# Shaping a Three-Helix Minibinder Against a Lipoyl-Binding Domain

The target is a lipoyl-binding domain-containing protein from Falseniella ignava. Domains of this family typically carry a lipoyl group on a lysine in an exposed turn. Structures and outcomes alike are computed here: each verdict on binding is a prediction drawn from a modelled interface, not a measurement, and whether any of these designs really binds is unknown.

Target sequence: MLDNLWIEEKNNILRIGVNEVFQEEAGDIAYVSIADLGEIKEDDTLFNVEAAKAAIEVPSPFSGRVVARNDQAELKPSMLNSIEKEDNWVVEIQRS

Starting design, a 93-residue minibinder: SNPNLKFFSEEDVERFLRYVRERPIGRLLARQRLERLKRWLREGSVDLDDIVEAIENALKIYGIDVRPPPGADARDFIEDFIRLLEYVLRELQ

Backbone model:
Amino acid sequence: MLDNLWIEEKNNILRIGVNEVFQEEAGDIAYVSIADLGEIKEDDTLFNVEAAKAAIEVPSPFSGRVVARNDQAELKPSMLNSIEKEDNWVVEIQRS
Amino acid sequence: SNPNLKFFSEEDVERFLRYVRERPIGRLLARQRLERLKRWLREGSVDLDDIVEAIENALKIYGIDVRPPPGADARDFIEDFIRLLEYVLRELQ
Repeated sequence: MLDNLWIEEKNNILRIGVNEVFQEEAGDIAYVSIADLGEIKEDDTLFNVEAAKAAIEVPSPFSGRVVARNDQAELKPSMLNSIEKEDNWVVEIQRS
Repeated sequence: SNPNLKFFSEEDVERFLRYVRERPIGRLLARQRLERLKRWLREGSVDLDDIVEAIENALKIYGIDVRPPPGADARDFIEDFIRLLEYVLRELQ
């Protein structure tokens, strides 16, 4: 699970995205659904992906508050196939 | 039975249904997509041409070669895909 995500922390805010392991498992991504802003508990669904090679449900590794989400990726899921972190991020969570 | 779609053949419908059925969370994802498309249409928050492009890109990944012909109404295409999703969700209940 965490082996397929990258996490960058600044203060109490965690920026989370998908890495090359995730991308290889999924293949071309056709759909992504990301958690709404607000409270999230550990193991709640953080995001779901439908892709050429798999459908993947990713649980949240932390409890906290979703303070940002990559809305553009819900319209253009191929952003999550990019190698650029400015494209393939998913959420930012403020830890409780 | 047949959802009476404008843009999707019976083969397209069967391929899409199979794709959703074969994935462990496929029904959940189809439901989420349906609700988001309806929200986008209701709120007018996203350009209809961008929604059409998103649908076309997804269909291509599913191996379904469908796009609206030149001059086709974008809203008609989106609503037809919504009907496809609704059909698939009924079949998988």

In the starting model, the binder's second helix lay across the target's strands. L29 rested on the target's Y31, N48 and E50, while Q32, R33 and R36 gathered around Y31. In the loop before that helix, R23 formed a salt bridge with the target's E50, and I25 sat against A55 and E57. On the third helix, I61 and Y62 covered the target's A30. At the far edge, W40, V46 and D50 met the target's L75. Substitutions were tried in rounds, each made on the incumbent, the best design so far.

## 1. Positions 33, 61 and 62

The substitutions were R to D at position 33, I to T at position 61 and Y to F at position 62. Together they gave a far poorer predicted binder, and the starting design remained the incumbent. R33 had bonded to the backbone of the target's A30, I61 had covered D28, A30 and A52, and Y62 had touched A30 and E50. The variant could not be placed reliably, so its new contacts cannot be read. One plausible contribution is the polar group that T brought to a greasy spot.

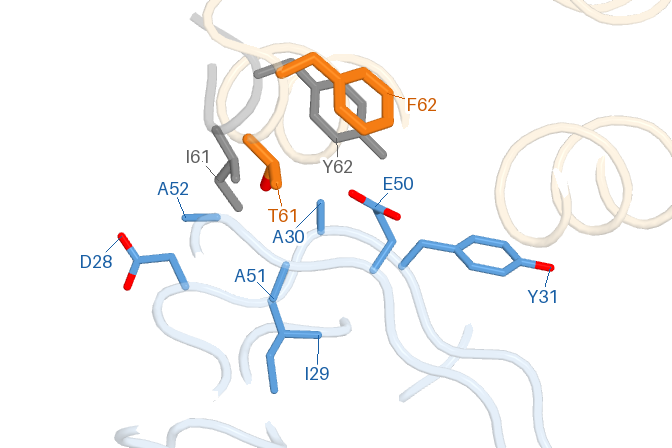
Close-up of I to T at position 61 and Y to F at position 62, with the variant laid onto the earlier design's pose: old side chains gray, new ones orange, and target residues D28, I29, A30, Y31, E50, A51 and A52 blue. Only one of the repeated predictions is pictured each time, with dashes for its possible hydrogen bonds; a bond that most other predictions lack is treated as absent in the text.

## 2. Positions 29, 32 and 61

Round 2 combined L to M at position 29, Q to T at position 32 and I to W at position 61. The result was a far poorer predicted binder; the incumbent stood. M29 kept the target's Y31 but lost N48 and E50. T32 still reached Y31 and S33, and W61 lay on A30, A51 and A52, no longer on D28. Elsewhere, R23 lost its hydrogen bonds to the backbone of A51 and A52. The much larger W may have disturbed the fit, though three changes came together.

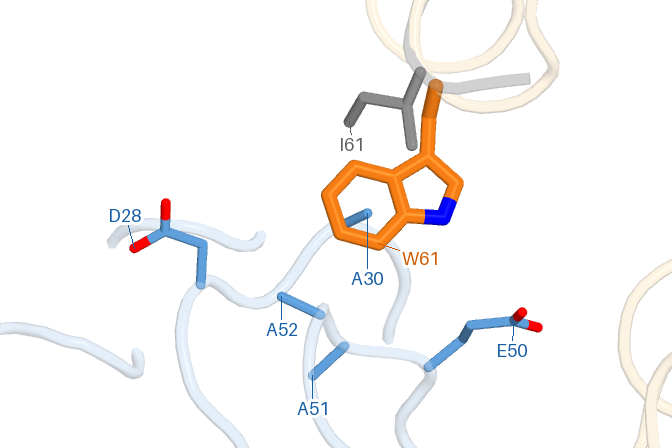
Close-up of I to W at position 61, with the old binder laid onto the new pose and target residues D28, A30, E50, A51 and A52 drawn.

## 3. Positions 30 and 36

Here the binder's own A30 became V, and R became Q at position 36. Again the variant was a far poorer predicted binder, and it was not carried forward. The binder's residue 30 had no lasting contact with the target before or after. R36 had formed a salt bridge with the target's E74 and bonded to the backbone of V32; Q36, which is uncharged, kept only Y31. Neighbouring L29, Q32 and R33 each lost a contact too. The contacts do not settle which substitution mattered more.

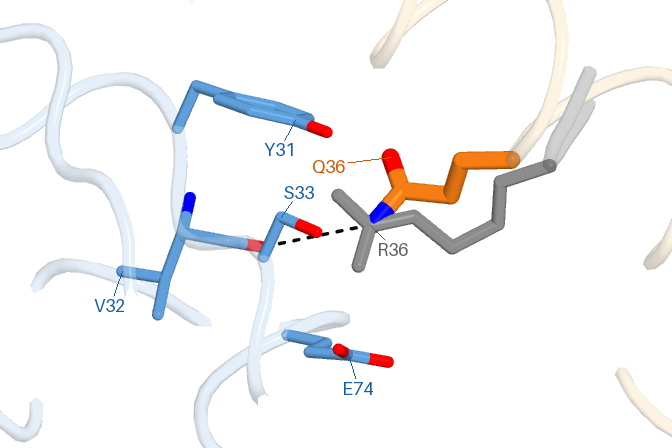
Close-up of R to Q at position 36, with target residues Y31, V32, S33 and E74 drawn.

## 4. Positions 50 and 58

D to N at position 50 was paired with A to S at position 58. This pair made a poorer predicted binder, so the incumbent was kept. D50 had rested on the target's L75, and N50 only grazed it. S58 settled more firmly on the target's A30 than A58 had, but Y62 let go of that same residue. Q32 exchanged its contact with Y31 for contacts with S33 and N48. The looser hold on L75 and A30 may have contributed, without showing which substitution was to blame.

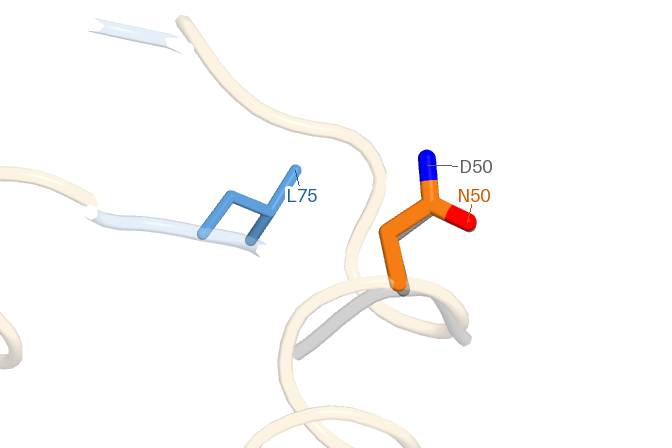
Close-up of D to N at position 50, with target residue L75 drawn.

## 5. Positions 19 and 25

Round 5 changed Y to W at position 19, on the first helix, and I to L at position 25, in the loop. The pair was a better predicted binder and became the new incumbent. Y19 had only brushed the target's E50 and A52, whereas W19 lay firmly against E50. L25 held the same two residues as I25 had, A55 and E57. The larger aromatic surface of W probably helped, although the effect of L was not separated from it.

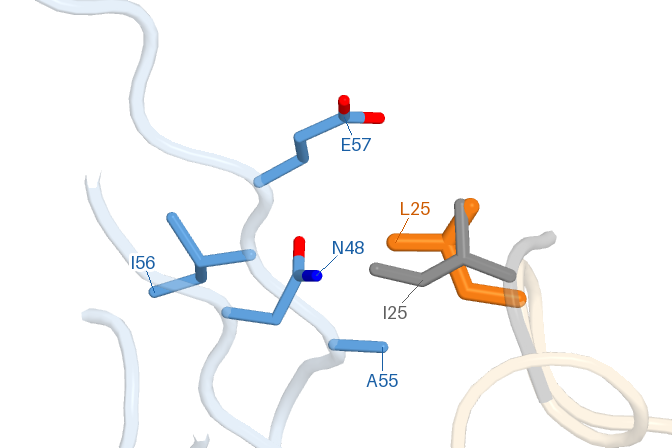
Close-up of I to L at position 25, with target residues N48, A55, I56 and E57 drawn.

## 6. Positions 24 and 29

P to M at position 24 and L to I at position 29 came next. They produced a poorer predicted binder, and the incumbent was unchanged. P24 had made slight contact with the target's A55, which M24 did not keep. I29 stayed on Y31 and E50 but gave up N48, while the backbone of R33 lost its hydrogen bond to Y31. I is the same size as L but differently branched, which may explain the altered fit at position 29.

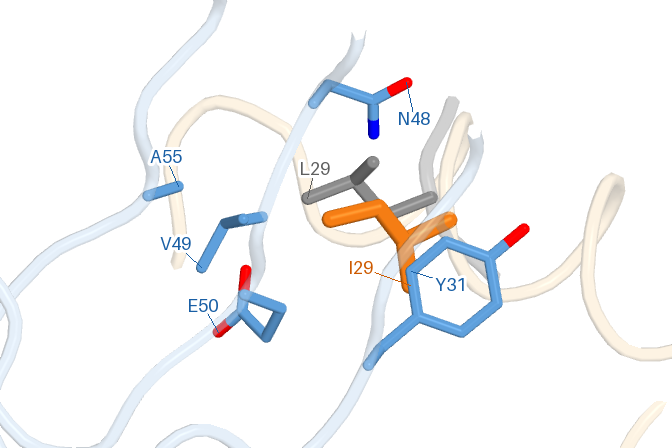
Close-up of L to I at position 29, with target residues Y31, N48, V49, E50 and A55 drawn.

## 7. Positions 26 and 33

In this round G became S at position 26, and R became H at position 33. The variant was a better predicted binder and replaced the incumbent. G26 had made no lasting contact; S26 formed a hydrogen bond with the target's E50. H33 gave up the side-chain bond to the backbone of A30 but kept both its packing on Y31 and its backbone hydrogen bond there. W19, R23 and L25 also gained contacts, with A52, A54 and I56. The polar group of S offers a likely part of the reason.

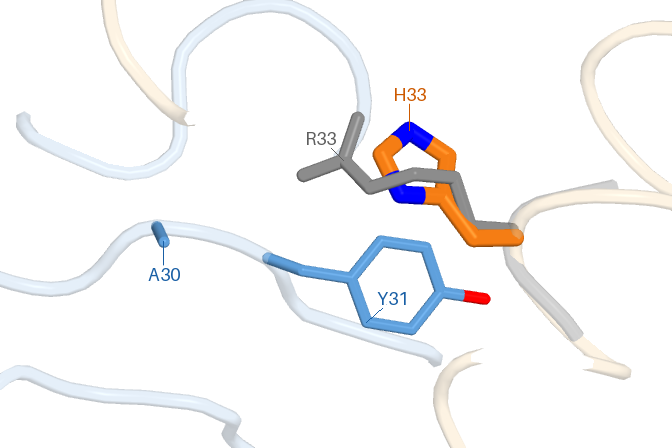
Close-up of R to H at position 33, with target residues A30 and Y31 drawn.

## 8. Positions 36, 54 and 61

Three substitutions were made: R to Q at position 36, A to E at position 54 and I to V at position 61. Together they gave a better predicted binder, which became the incumbent. Q36 lost the salt bridge with the target's E74 and kept only slight contact there and with Y31. E54 stayed against L75, as A54 had. V61 still covered D28, A30 and A52, releasing only I29. L29 gained V49, and N57 gained a hydrogen bond to the backbone of I29, while L25 lost I56 and E57. With contacts both gained and lost, the cause of the improvement is unclear.

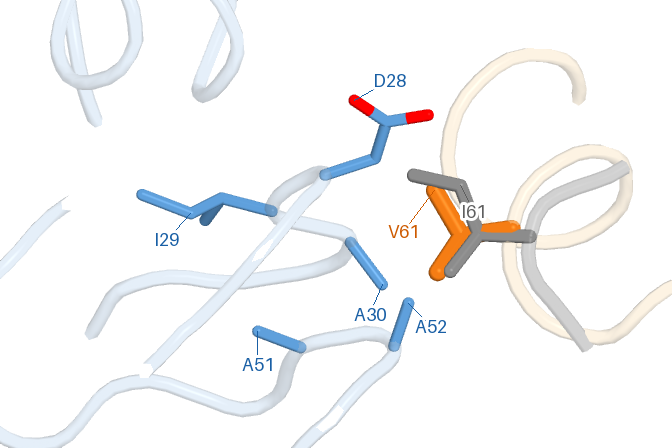
Close-up of I to V at position 61, with target residues D28, I29, A30, A51 and A52 drawn.

## 9. Positions 26 and 33 again

S to A at position 26 was tried with H to N at position 33. The outcome was a far poorer predicted binder, and the incumbent held. S26 had bonded to the target's E50, and H33 had rested on Y31. No reliable placement emerged for the variant. A cannot form the side-chain hydrogen bond that S made, and N lacks the aromatic ring of H; either loss may have counted.

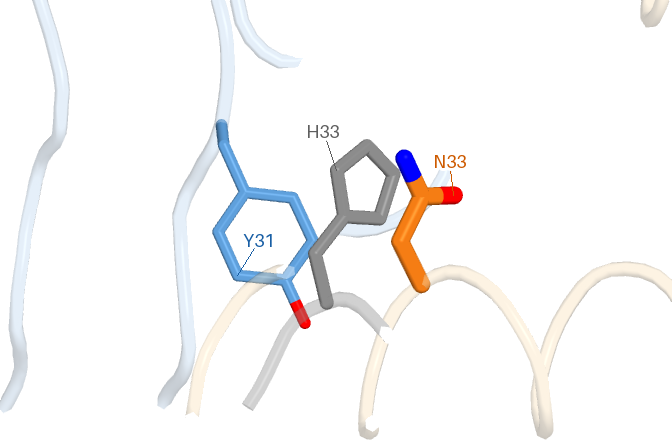
Close-up of H to N at position 33, with target residue Y31 drawn.

## 10. Positions 28 and 29

This round joined L to I at position 28 with L to A at position 29. The variant was a poorer predicted binder and was set aside. Residue 28 made only slight contact with the target's N48 either way. L29 had spanned Y31, N48, V49, E50 and A55; A29 kept E50 alone. W19 also lost its packing on E50 and A51. The small side chain of A probably left much of that surface uncovered.

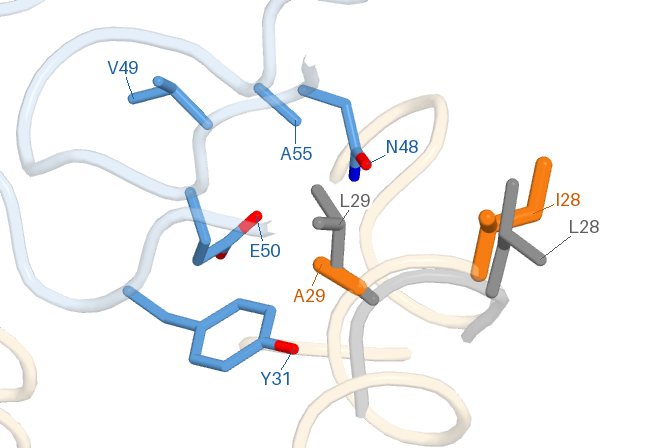
Close-up of L to I at position 28 and L to A at position 29, with target residues Y31, N48, V49, E50 and A55 drawn.

## 11. Positions 28 and 50

L to I at position 28 returned, now beside D to S at position 50. The variant was about as good a predicted binder as the incumbent, which was retained. I28 lost the slight touch on the target's N48, and S50 remained against L75 as D50 had. With the main contacts intact, little change is unsurprising.

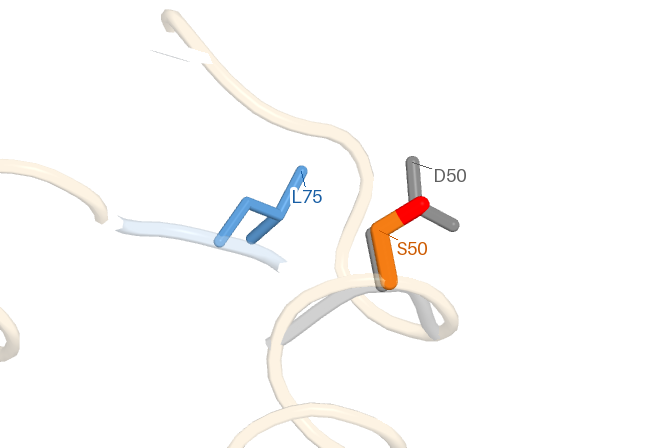
Close-up of D to S at position 50, with target residue L75 drawn.

## 12. Positions 29 and 46

L to A at position 29 was tested alongside V to T at position 46. It made a far poorer predicted binder, so the incumbent continued. A29 again held only the target's E50, losing Y31, N48, V49 and A55. T46 kept V46's contact with L75. The contacts therefore point towards the loss of bulk at position 29, though the two substitutions were not separated.

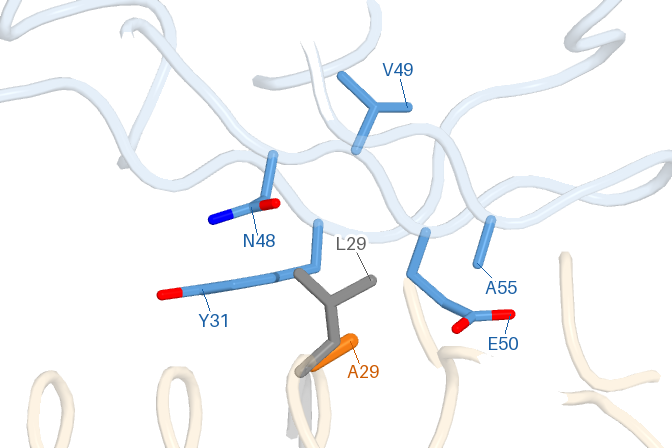
Close-up of L to A at position 29, with target residues Y31, N48, V49, E50 and A55 drawn.

## 13. Positions 25 and 58

L to I at position 25 accompanied A to V at position 58. This was a far poorer predicted binder, and nothing was carried forward. L25 had rested on the target's A55, and A58 on A30. The model gave no trustworthy placement. I had been accommodated at position 25 in the starting design, so the extra bulk at position 58 may have mattered, but the pair cannot be disentangled.

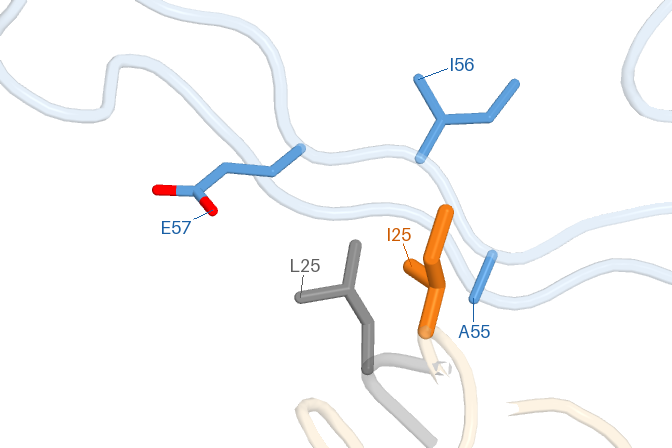
Close-up of L to I at position 25, with target residues A55, I56 and E57 drawn.

## 14. Positions 26, 33 and 40

The substitutions were S to H at position 26, H to M at position 33 and W to F at position 40. The combination was a far poorer predicted binder, leaving the incumbent in place. S26 had bonded to the target's E50, H33 had held Y31, and W40 had covered E74 and L75. The variant's position was too uncertain to interpret. F has a smaller aromatic surface than W, one possible loss among three.

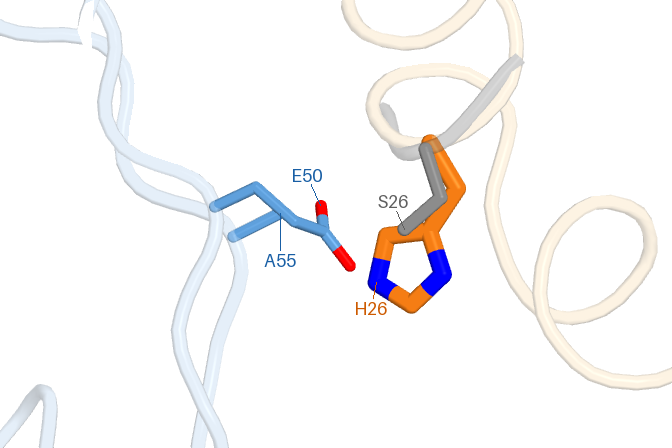
Close-up of S to H at position 26, with target residues E50 and A55 drawn.

## 15. Positions 19, 23 and 33

W to N at position 19, R to N at position 23 and H to D at position 33 were combined. They yielded a far poorer predicted binder; the incumbent stayed. W19 had covered the target's E50, A51 and A52. R23 had formed a salt bridge with E50 and bonded to the backbone of A51, A52 and A54. No dependable pose was found. N at position 23 has no charge with which to answer E50, a likely contributor.

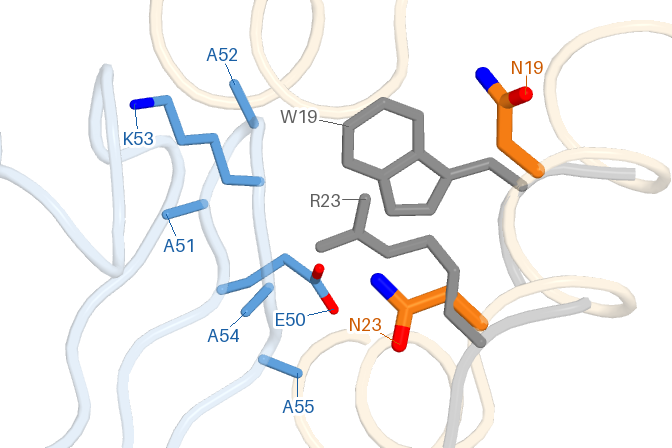
Close-up of W to N at position 19 and R to N at position 23, with the variant laid onto the earlier design's pose and target residues E50, A51, A52, K53, A54 and A55 drawn.

## 16. Positions 23, 25 and 61

Round 16 brought R to I at position 23, L to N at position 25 and V to Y at position 61. The product was a far poorer predicted binder and was not adopted. Before the change, R23 paired with the target's E50, L25 met A55, and V61 covered D28, A30 and A52. Afterwards the placement was unreliable. I removed the positive charge facing E50, which probably hurt, though the other two changes may have as well.

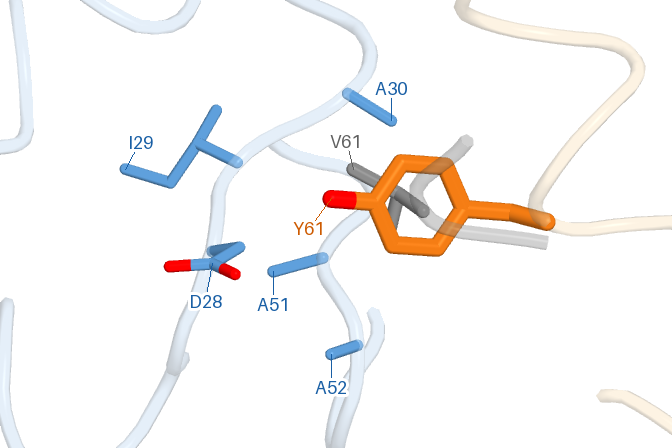
Close-up of V to Y at position 61, with target residues D28, I29, A30, A51 and A52 drawn.

## 17. Positions 19, 25 and 57

W to A at position 19, L to G at position 25 and N to R at position 57 were made together. The variant was a far poorer predicted binder, and the incumbent persisted. W19 had spread over the target's E50, A51 and A52, L25 had met A55, and N57 had bonded to the backbone of I29. The new pose could not be trusted. A and G removed much of the greasy surface, a probable part of the cost.

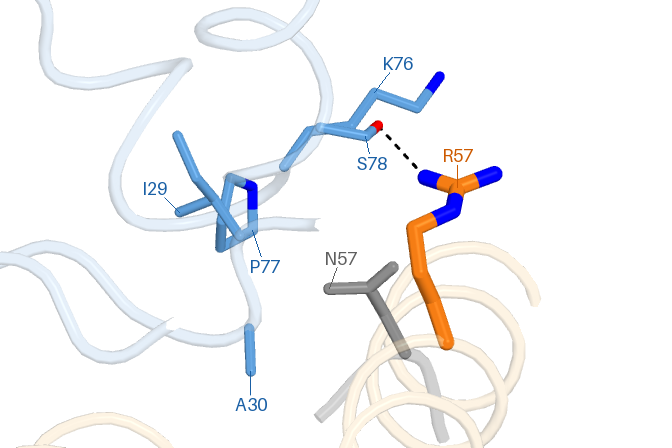
Close-up of N to R at position 57, with target residues I29, A30, K76, P77 and S78 drawn.

## 18. Positions 19 and 26

W to Y at position 19 was coupled with S to R at position 26. The pair gave a far poorer predicted binder, and the incumbent was kept. Y19 still bonded to the target's E50 but lost A51 and A52. R26 formed a salt bridge with E50, while R23 lost its own, along with its hydrogen bonds to the backbone of A51 and A52. The new positive charge may have displaced R23 from their shared partner.

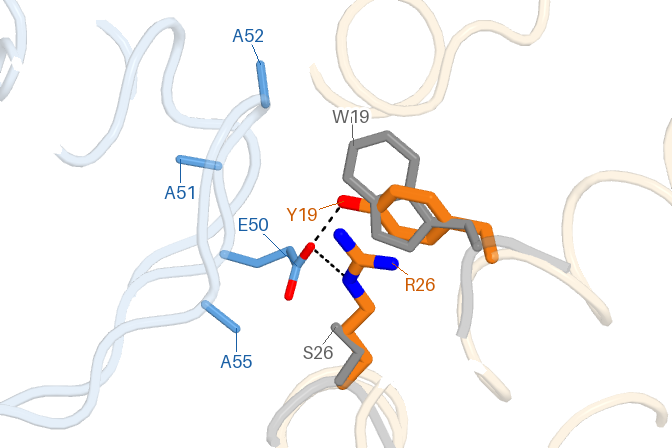
Close-up of W to Y at position 19 and S to R at position 26, with target residues E50, A51, A52 and A55 drawn.

## The resulting design

The best design overall was the incumbent set in round 8, a far better predicted binder than the starting design. It carries W19, L25, S26, H33, Q36, E54 and V61.

Final design: SNPNLKFFSEEDVERFLRWVRERPLSRLLARQHLEQLKRWLREGSVDLDDIVEEIENALKVYGIDVRPPPGADARDFIEDFIRLLEYVLRELQ

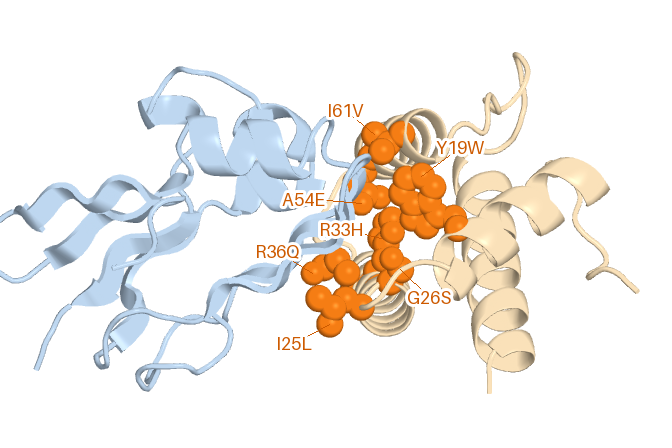
The whole final complex, with the target pale blue, the binder pale orange, and the side chains that differ from the start shown as orange spheres.

## What this target wants from a binder

The predictions favor a positive charge at position 23, where R meets the target's E50 and the backbone of the neighbouring alanines. Both uncharged replacements fared far worse, though always in company. Nearby, they favor a broad aromatic W at position 19 and a small hydroxyl-bearing S at position 26. A, H and R at position 26 all appeared in far poorer variants, so adding charge near E50 is no sure gain.

At the centre, position 29 calls for L, which spans Y31, N48, V49, E50 and A55 of the target. M, I and A each covered less, and every variant carrying them was predicted to be poorer. Position 33 favored H against the target's Y31; D, N and M all came with large losses. Position 25 suits a greasy side chain, with L in the best design and the polar N or bare G best avoided.

Against the target's D28, A30 and A52, position 61 favors a modest greasy residue. V and I were both accommodated, while polar T and bulky W or Y appeared only in far poorer variants.

The edge near L75 and E74 is less clear. S could replace D at position 50 with little predicted change, but N came with a poorer result. R to Q at position 36 appeared in both a far poorer and a better variant, so its salt bridge with E74 seems dispensable in the right setting. Since nearly every round mixed substitutions, these preferences are best treated as hypotheses to be tested one position at a time.